Review of a nanobody designed against a Nocardioides DUF6907 protein

The target was a DUF6907 domain-containing protein from Nocardioides, possibly a single domain of it.

Target sequence: MDDQRPTWLQESCPAWCTREHEEDDHPADRYHASEATFLPAIAATADTVPAASSADAVELIIHIRRQLDDPTDWVTVEPAQTRLPRLTLTRESAARLVRALAEQLDRDA

The binder was a nanobody of 113 residues, which started as: QVQLVESGGGLVQPGRSLRLSCAASGYTLDYYSVAWYRQAPGKQRELVASITEDGDTKYADSVKGRFTISRDNGKNTVYLQMNSLKPEDTAVYYCNVKIINYWGQGTQVTVSS

Structure prediction before any mutation:
């Protein structure tokens, strides 16, 4: 039952946190995290100009994390496969990225 | 598609050993903490052991010294070695990838004479 909070958890969970915090959690696992979003995508797998012959289906995993006693939210976008890079930004920078992407995509209008 | 599959459960006598595996597909475990949980009939699920991405481990008091969690990133698999099994270890064992809160289907371990 969630009424017994772990002794190490002295702050309220953010509204987006879905982790069940437990007394026996490893110290390195004692943080807040969102439910992950799994996003199917088509990604280029080479450092060259994208082409259909070098594109693969991937699954992108998106989540937010906040450490205890630290107000910074970190947004991660990562491929399920380790060979592709992952991106971790502050919440503010991630919001800026969303707007910049929307602006680029609107140029086709 | 991300999948976690537990295996290695079974019926064993007290004092014997089993090795459970949690194999991931469509997803690389390298960056993530993984935990084993167990749930006996009529009881709440309890944390048994965890391993961080850096290989640090933590155990419940009831299994400390008898169980060992390990990871093999080359095989994309996390293991639970269970030695000196007791009847009270009887449960369905589940693995969980901590940050994404993803669970396997579970594997039954029964320790009985």
């Amino acid at each position: 039952m969630d009424d017994q909070r772990p002794t190490w958890l002295q702050e309220s969970c953010p509204a987006w946190c879905t982790r069940e915090h437990e007394e026996d959690d490893h110290p390195a696992d004692r943080y807040h995290a969102s439910e992950a979003t799994f996003l199917p995508a088509i990604a280029a797998t080479a450092d060259t100009v994208p082409a259909a012959s070098s594109a693969d289906a991937v699954e992108l995993i998106i989540h937010i994390r906040r450490q205890l006693d630290d107000p910074t939210d970190w947004v991660t976008v990562e491929p399920a496969q380790t060979r592709l890079p992952r991106l971790t930004l502050t919440r503010e920078s991630a919001a800026r990225l969303v707007r910049a992407l929307a602006e680029q995509l609107d140029r086709d209008a | 598609q991300v999948q976690l599959v537990e295996s290695g459960g079974g019926l064993v006598q007290p004092g014997r050993s089993l090795r459970l595996s949690c194999a991931a597909s469509g997803y690389t475990l390298d960056y993530y903490s993984v935990a084993w949980y167990r749930q006996a009939p009529g009881k709440q699920r309890e944390l048994v052991a965890s391993i961080t991405e850096d290989g640090d481990t933590k155990y419940a008091d009831s299994v400390k010294g008898r169980f060992t969690i390990s990871r093999d990133n080359g095989k994309n698999t996390v293991y639970l070695q269970m030695n000196s099994l007791k009847p009270e270890d009887t449960a369905v064992y589940y693995c969980n990838v901590k940050i994404i809160n993803y669970w396997g289907q579970g594997t039954q371990v029964t320790v009985s004479s």

The site included an acid-rich target loop running from T18 to Y31, strands bearing F38, I61, H63, R65 and E78, and another loop from A80 to R83. Numbering is sequential along each chain and follows no antibody scheme. All structures and binding outcomes described here were computed, and none was measured in an assay. Each step was compared with the working design, the best one up to that point.

Step 1 changed Y to K at position 32 in CDR1 and I to D at position 99 in CDR3. The outcome was a predicted gain in binding, and both changes were carried forward. I99 had rested against target Y31 and H63, whereas D99 formed a salt bridge with target R65, despite lying near the acidic E78. K32 lost the tyrosine's hydrogen bond to target E78 and sat near the like-charged R86. The new salt bridge may have helped, but neither change was tested alone.

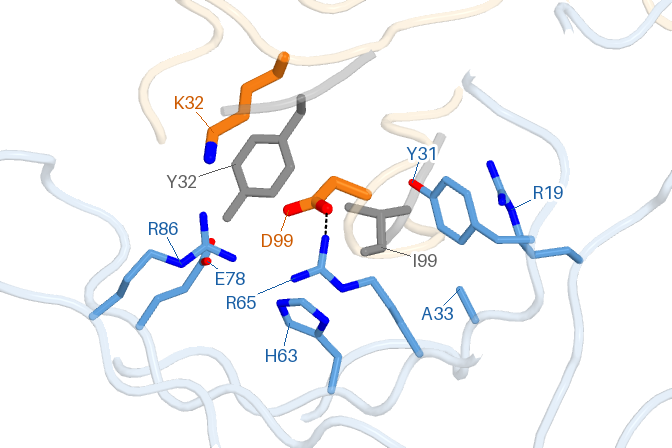
Binder I99D and Y32K near target Y31, H63, R65, E78 and R86, with old side chains gray, new ones orange and target residues blue. Only one of the repeated predictions is pictured each time, with dashes for its possible hydrogen bonds; the description keeps to bonds found in a majority of the models.

Step 2 changed I to L at position 100 in CDR3. Predicted binding worsened, so I100 stayed. Isoleucine had lain against target I61 and H63 and made a backbone hydrogen bond with A36, while leucine kept only the I61 contact. The branching of isoleucine close to the main chain may have suited that backbone pairing.

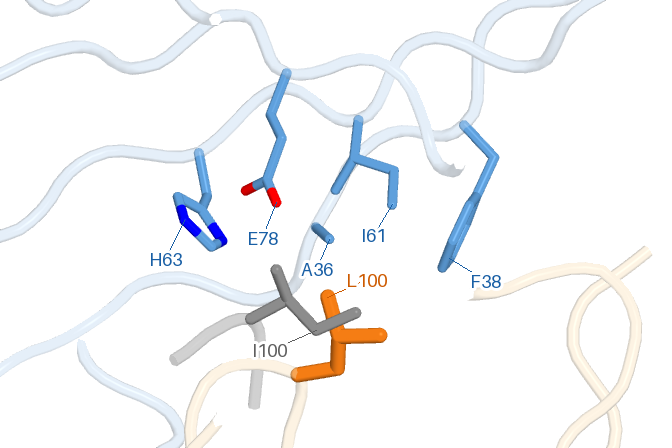
Binder I100L with target A36, F38, I61 and H63.

Step 3 changed K to S at position 98 in CDR3. This binder was predicted to underperform the working design and was dropped. Lysine had formed a salt bridge with target D25 and leaned on R19 and D29. Serine only grazed the loop, probably lacking the reach and charge to engage its acids.

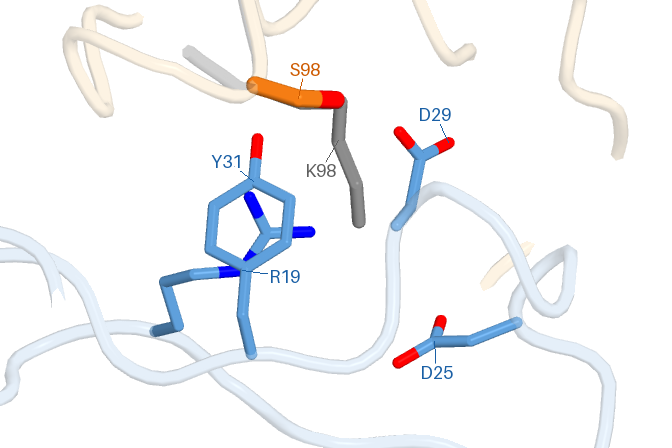
Binder K98S with target R19, D25, D29 and Y31.

Step 4 changed Y to I at position 27 in CDR1. All told, the variant was expected to bind about as well as before, and Y27 stayed. Either side chain lay against target I61 and A80, which suggested that this nonpolar patch did not require the tyrosine's hydroxyl or ring.

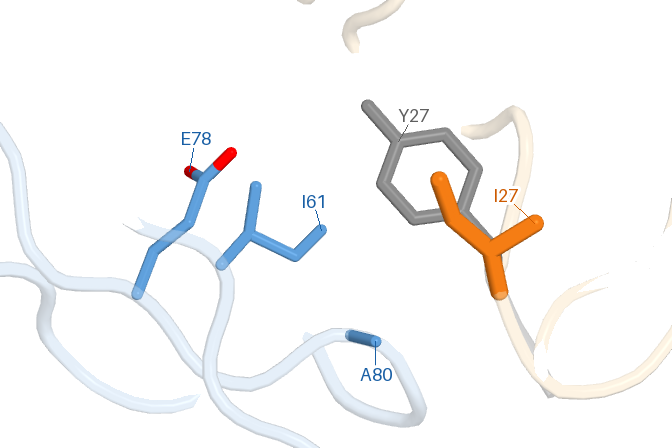
Binder Y27I beside target I61, E78 and A80.

Step 5 changed K to I at position 32. The modelled complex was about as stable as before, and K32 remained. Isoleucine removed a positive charge near target R86 and settled against R83, as did binder Y27 and T28. These apparently useful contacts brought no clear benefit, but the lysine did not seem essential either.

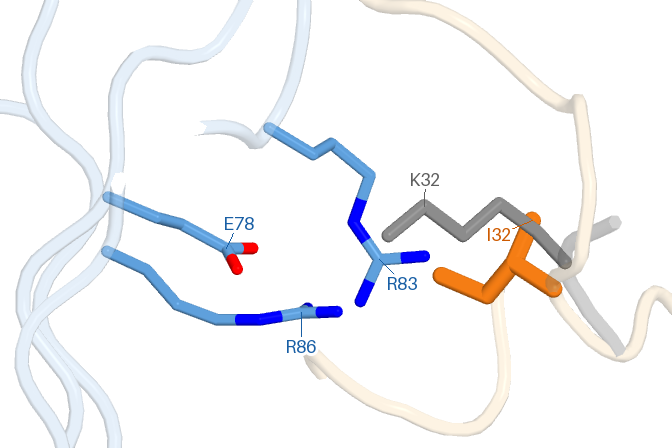
Binder K32I near target E78, R83 and R86.

Step 6 changed G to I at position 26 in CDR1 and I to M at position 100. The pair was computed to be unfavorable and was set aside. I26, like the glycine, hardly reached the target. M100 met target F38 but gave up I61, H63 and the backbone bond with A36. In the framework, binder R45 lost its salt bridge with target E20, and binder L47 its backbone hydrogen bond to target E22. Either change could have unsettled the pose.

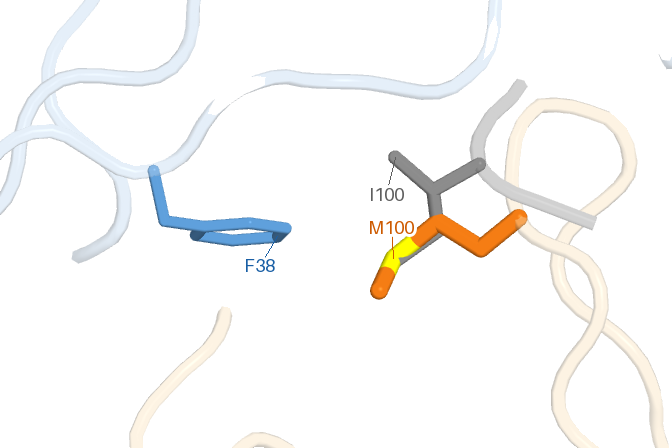
Binder I100M near target F38, with the old binder laid onto the new pose.

Step 7 changed T to S at position 52 in CDR2 and Y to F at position 102 in CDR3. The result was a predicted loss of binding, and neither was kept. Threonine had pressed against target H26, which serine, a methyl group smaller, only brushed. F102 preserved the contact with target F38. The salt bridge from binder K58 to target D24 and the backbone bond from binder I100 to target A36 also disappeared, though which change was responsible remained unclear.

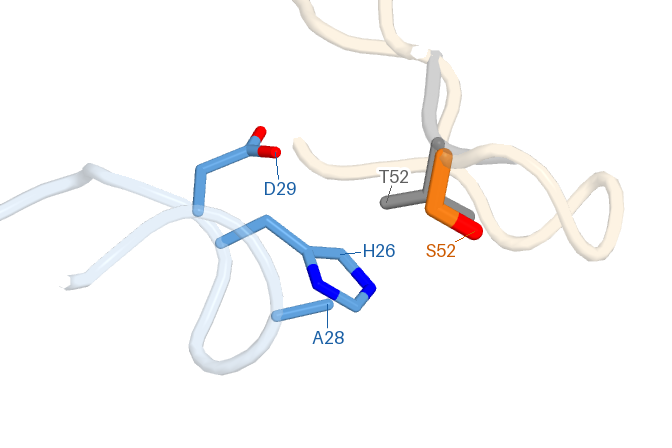
Binder T52S with target H26, A28 and D29.

Step 8 changed K to R at position 98. Predicted binding improved, and R98 entered the working design. Lysine had paired with target D25 and merely lain against D29, while arginine formed salt bridges with both, still close to target R19. Its broad guanidinium group probably offered this acidic loop more ways to bond. Nearby, binder D99 gained a backbone hydrogen bond to target H63.

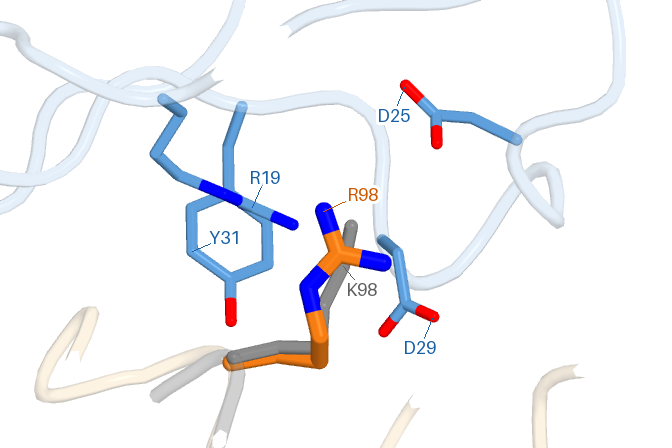
Binder K98R among target R19, D25, D29 and Y31.

Step 9 changed D to W at position 30 in CDR1 and R back to K at position 98. The variant fell short of the working design in predicted binding and was discarded. D30 had formed a salt bridge with target R83, whereas tryptophan found no lasting contact. K98 kept the salt bridge to target D25 but not to D29. Undoing the previous step probably contributed, leaving the tryptophan's own effect uncertain.

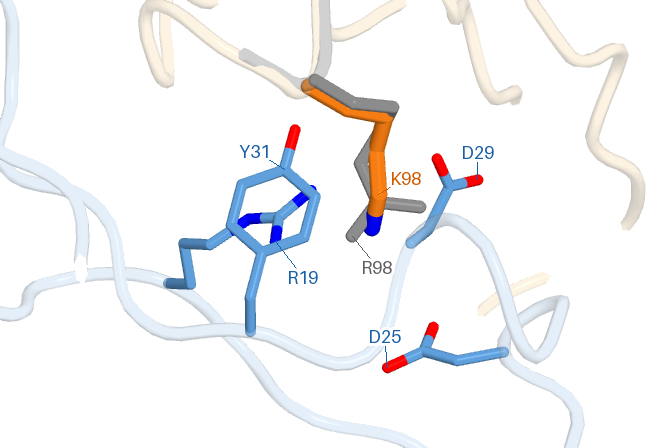
Binder R98K among target R19, D25, D29 and Y31.

Step 10 changed D to Q at position 30 and S to T at position 33, both in CDR1. Overall, the variant was predicted to bind far more weakly, and it was dropped. D30 had paired with target R83, and S33 had hydrogen-bonded to target D29. The new binder could not be placed reliably on the target, so there were no new contacts to explain the loss.

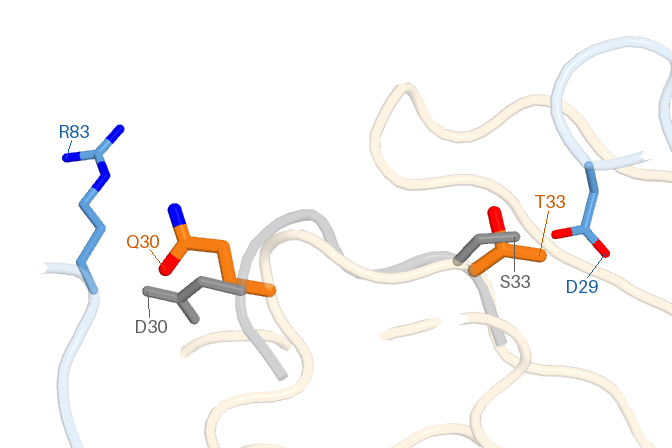
Binder S33T and D30Q with target D29 and R83.

Step 11 changed D to P at position 30 and N to I at position 101 in CDR3. Together they greatly destabilized the modelled complex, and neither was kept. Proline lost the salt bridge with target R83 and had no consistent partner. N101 had hydrogen-bonded to target T18 and rested on R19, while isoleucine only lay against T18 and E35. Lost polar bonds, or proline's constraint on the CDR1 backbone, may have been responsible.

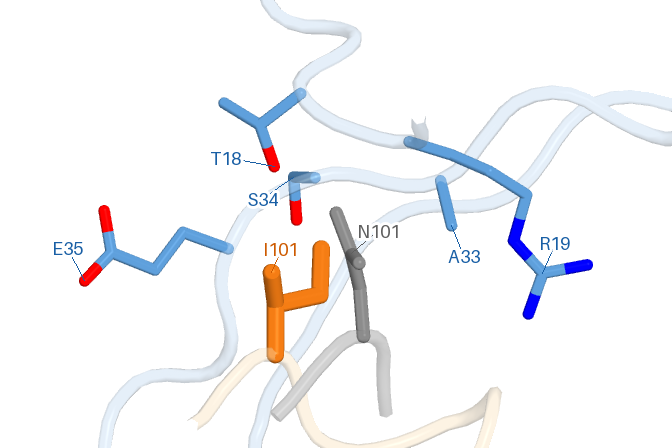
Binder N101I beside target T18, R19 and E35.

Step 12 changed Y to A at position 27 and Y to I at position 102. The predicted effect was unfavorable, so both tyrosines stayed. A27 still touched target A80 but no longer reached I61, while I102 kept the contact with target F38. Binder K32 also lost a salt bridge that it made with target E78 in the working design. Alanine may have covered too little surface, although its effect was not isolated.

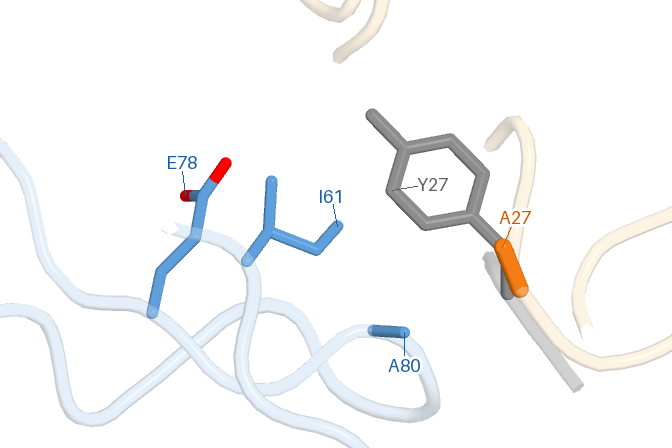
Binder Y27A beside target I61, E78 and A80.

Step 13 changed D to S at position 56 in CDR2. The outcome was a loss in computed binding, and D56 was retained. Serine preserved the hydrogen bond to target H26 and added close contact with it, so the local contacts did not explain the result. Farther off, binder R98 lost its salt bridge with target D29.

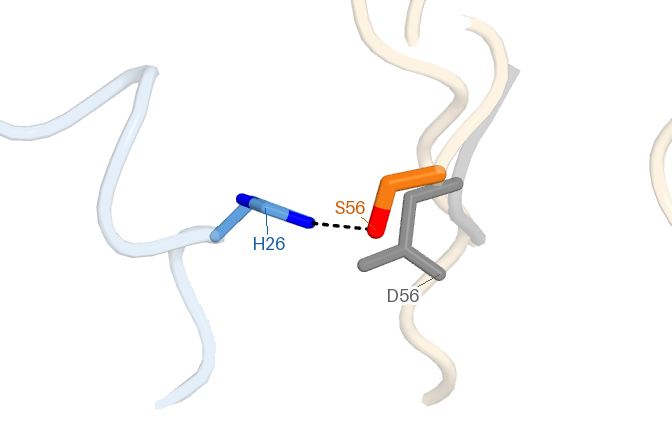
Binder D56S next to target H26.

Step 14 changed S to T at position 33 and K to M at position 58 in CDR2. Predicted binding worsened sharply, and the pair was discarded. T33 lost the serine's hydrogen bond to target D29. M58 still lay along target D24 and H26 but, being uncharged, could not keep the salt bridge with D24. Binder R98 also lost its pairing with target D25, so the polar hold on the acidic loop seemed broadly disrupted.

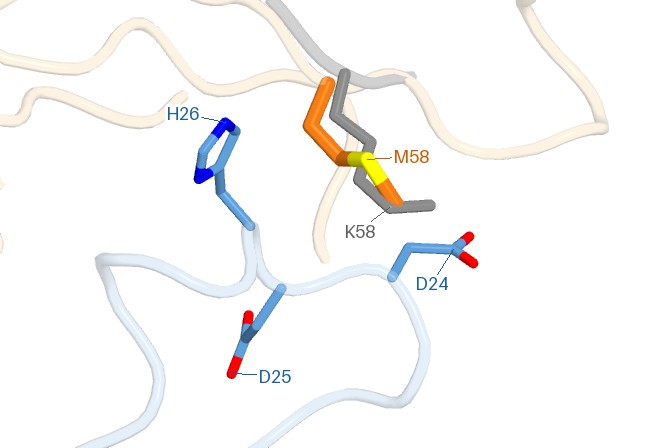
Binder K58M with target D24, D25 and H26.

Step 15 changed Y to F at position 27 and N to D at position 101. This binder was predicted to outbind the working design and replaced it. F27 kept target A80 and exchanged I61 for F38. D101 kept the hydrogen bond to target T18 and added one to the backbone of R19, whose positive side chain may also have favored an acid nearby. Binder R98 gained a hydrogen bond to the backbone of target E20 and lost its salt bridge with D29. The gain could not be assigned to either change alone.

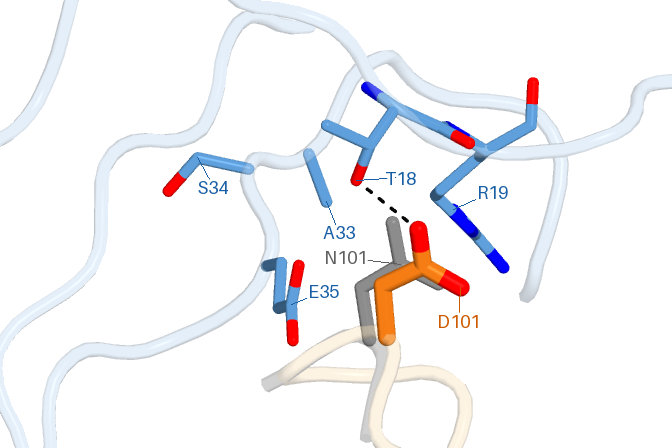
Binder N101D beside target T18, R19 and E35.

Step 16 changed D to Y at position 101. In sum, the variant was expected to bind far more weakly, and D101 stayed. Tyrosine spread over target T18, R19 and E35 and bonded to the T18 backbone, but lost the bond to the R19 backbone. Binder R98 and W103 lost contacts with target E20, although R98 regained its salt bridge with target D29. A small polar residue appeared to fit here better than a bulky ring.

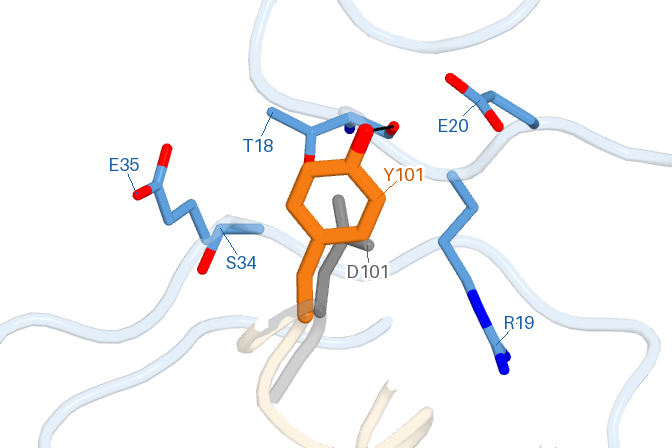
Binder D101Y with target T18, R19, E20 and E35.

Step 17 changed S to Y at position 50 in CDR2. This strongly destabilized the modelled complex, and S50 remained. Serine had scarcely reached target H26 and D29, and tyrosine pressed against both. However, binder S33 lost its hydrogen bond to target D29, binder T52 its contact with target H26, and binder R45 its salt bridge with target E20. The ring probably crowded out its neighbors.

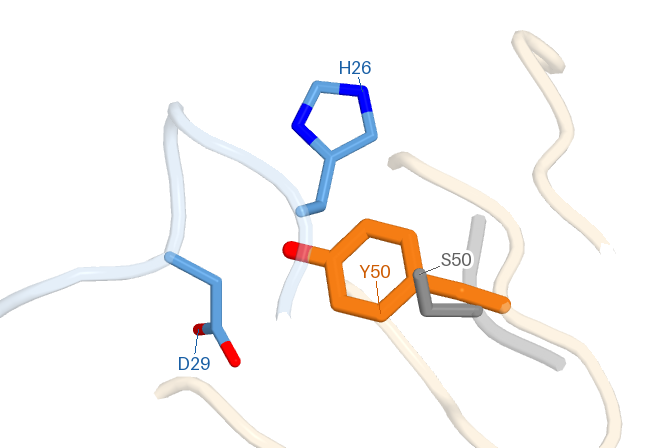
Binder S50Y near target H26 and D29.

Step 18 changed D to W at position 30 and K to H at position 32. The combination was predicted to be unfavorable and was dropped. D30 by then only grazed target R83, and tryptophan rested on target T82. H32 made a hydrogen bond to target E78 in place of the lysine's salt bridge. Binder T28 lost its backbone bond with target A80, and binder Y31 its contact with target R83, suggesting that CDR1 sat less well.

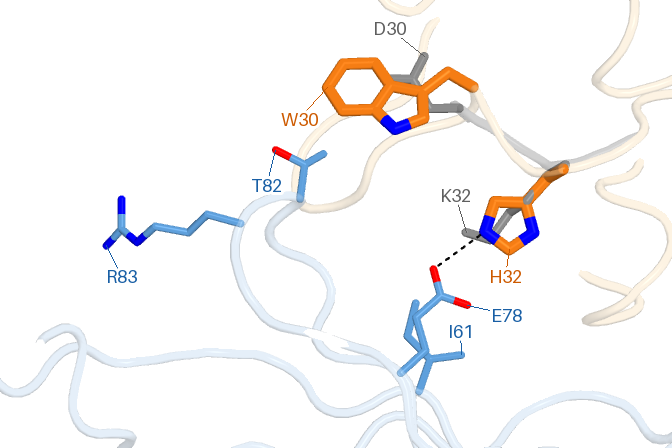
Binder K32H and D30W with target I61, E78, T82 and R83.

Step 19 changed K to H at position 58 and R to Q at position 98. The outcome was a large predicted loss of binding, and neither was kept. H58 still touched target H26 and bonded to the D24 backbone, but lost the D24 salt bridge. Q98 only lay against target D29, without the arginine's bonds to R19, E20 and D25. Removing positive charge opposite the acidic loop was the likely cause.

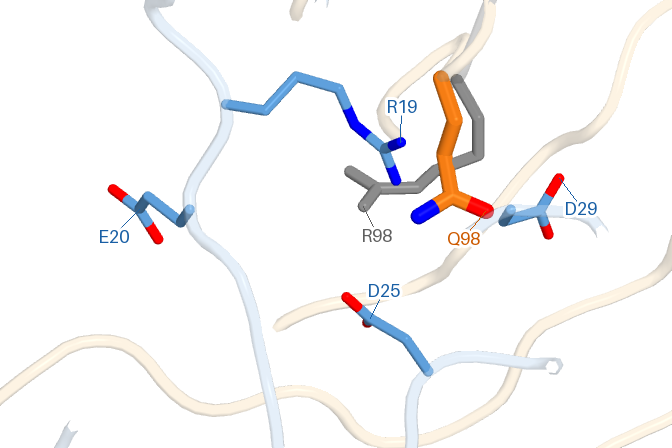
Binder R98Q with target R19, E20, D25 and D29.

The best design overall came from step 15 and differed from the start by F27, K32, R98, D99 and D101. It was predicted to bind far better than the starting nanobody, with moderate confidence in the modelled interface.

Final sequence: QVQLVESGGGLVQPGRSLRLSCAASGFTLDYKSVAWYRQAPGKQRELVASITEDGDTKYADSVKGRFTISRDNGKNTVYLQMNSLKPEDTAVYYCNVRDIDYWGQGTQVTVSS

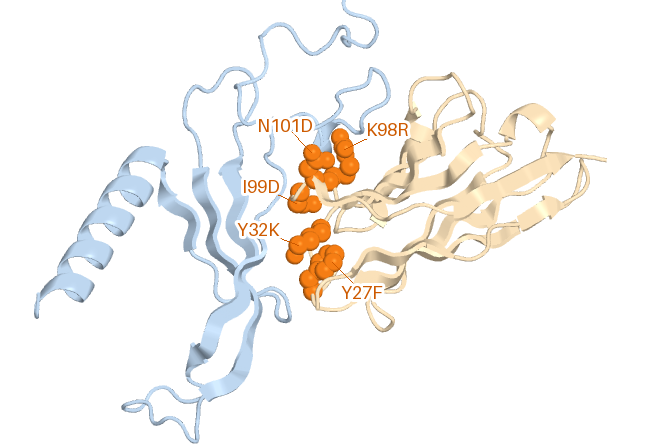
The whole final complex, with the target pale blue, the binder pale orange and side chains that differ from the start as orange spheres.

The predictions favored long, positive side chains at binder positions 58 and 98, facing target D24 and D25. Arginine did better than lysine at 98, and lysine better than serine, while the evidence for K58 came only from paired changes. The salt bridge from R98 to target D29 was a poor guide by itself, being absent from the best design and present in much poorer ones. Around target H26 and D29, the predictions favored keeping the binder's compact polar residues S33, S50, T52 and D56.

In CDR3, they preferred isoleucine at 100, with its backbone paired to target A36, and a small polar residue at 101 beside target T18 and R19. Aspartates at 99 and 101 each arrived in a favorable pair of changes. CDR1 allowed some freedom, accepting a sizeable hydrophobic side chain at 27 and either lysine or isoleucine at 32, although every pair that replaced D30 fared worse. The changes to avoid, on these predictions, were bulky rings at 50 or 101, a reshaped side chain at 100, and loss of positive charge facing the target's acidic loop.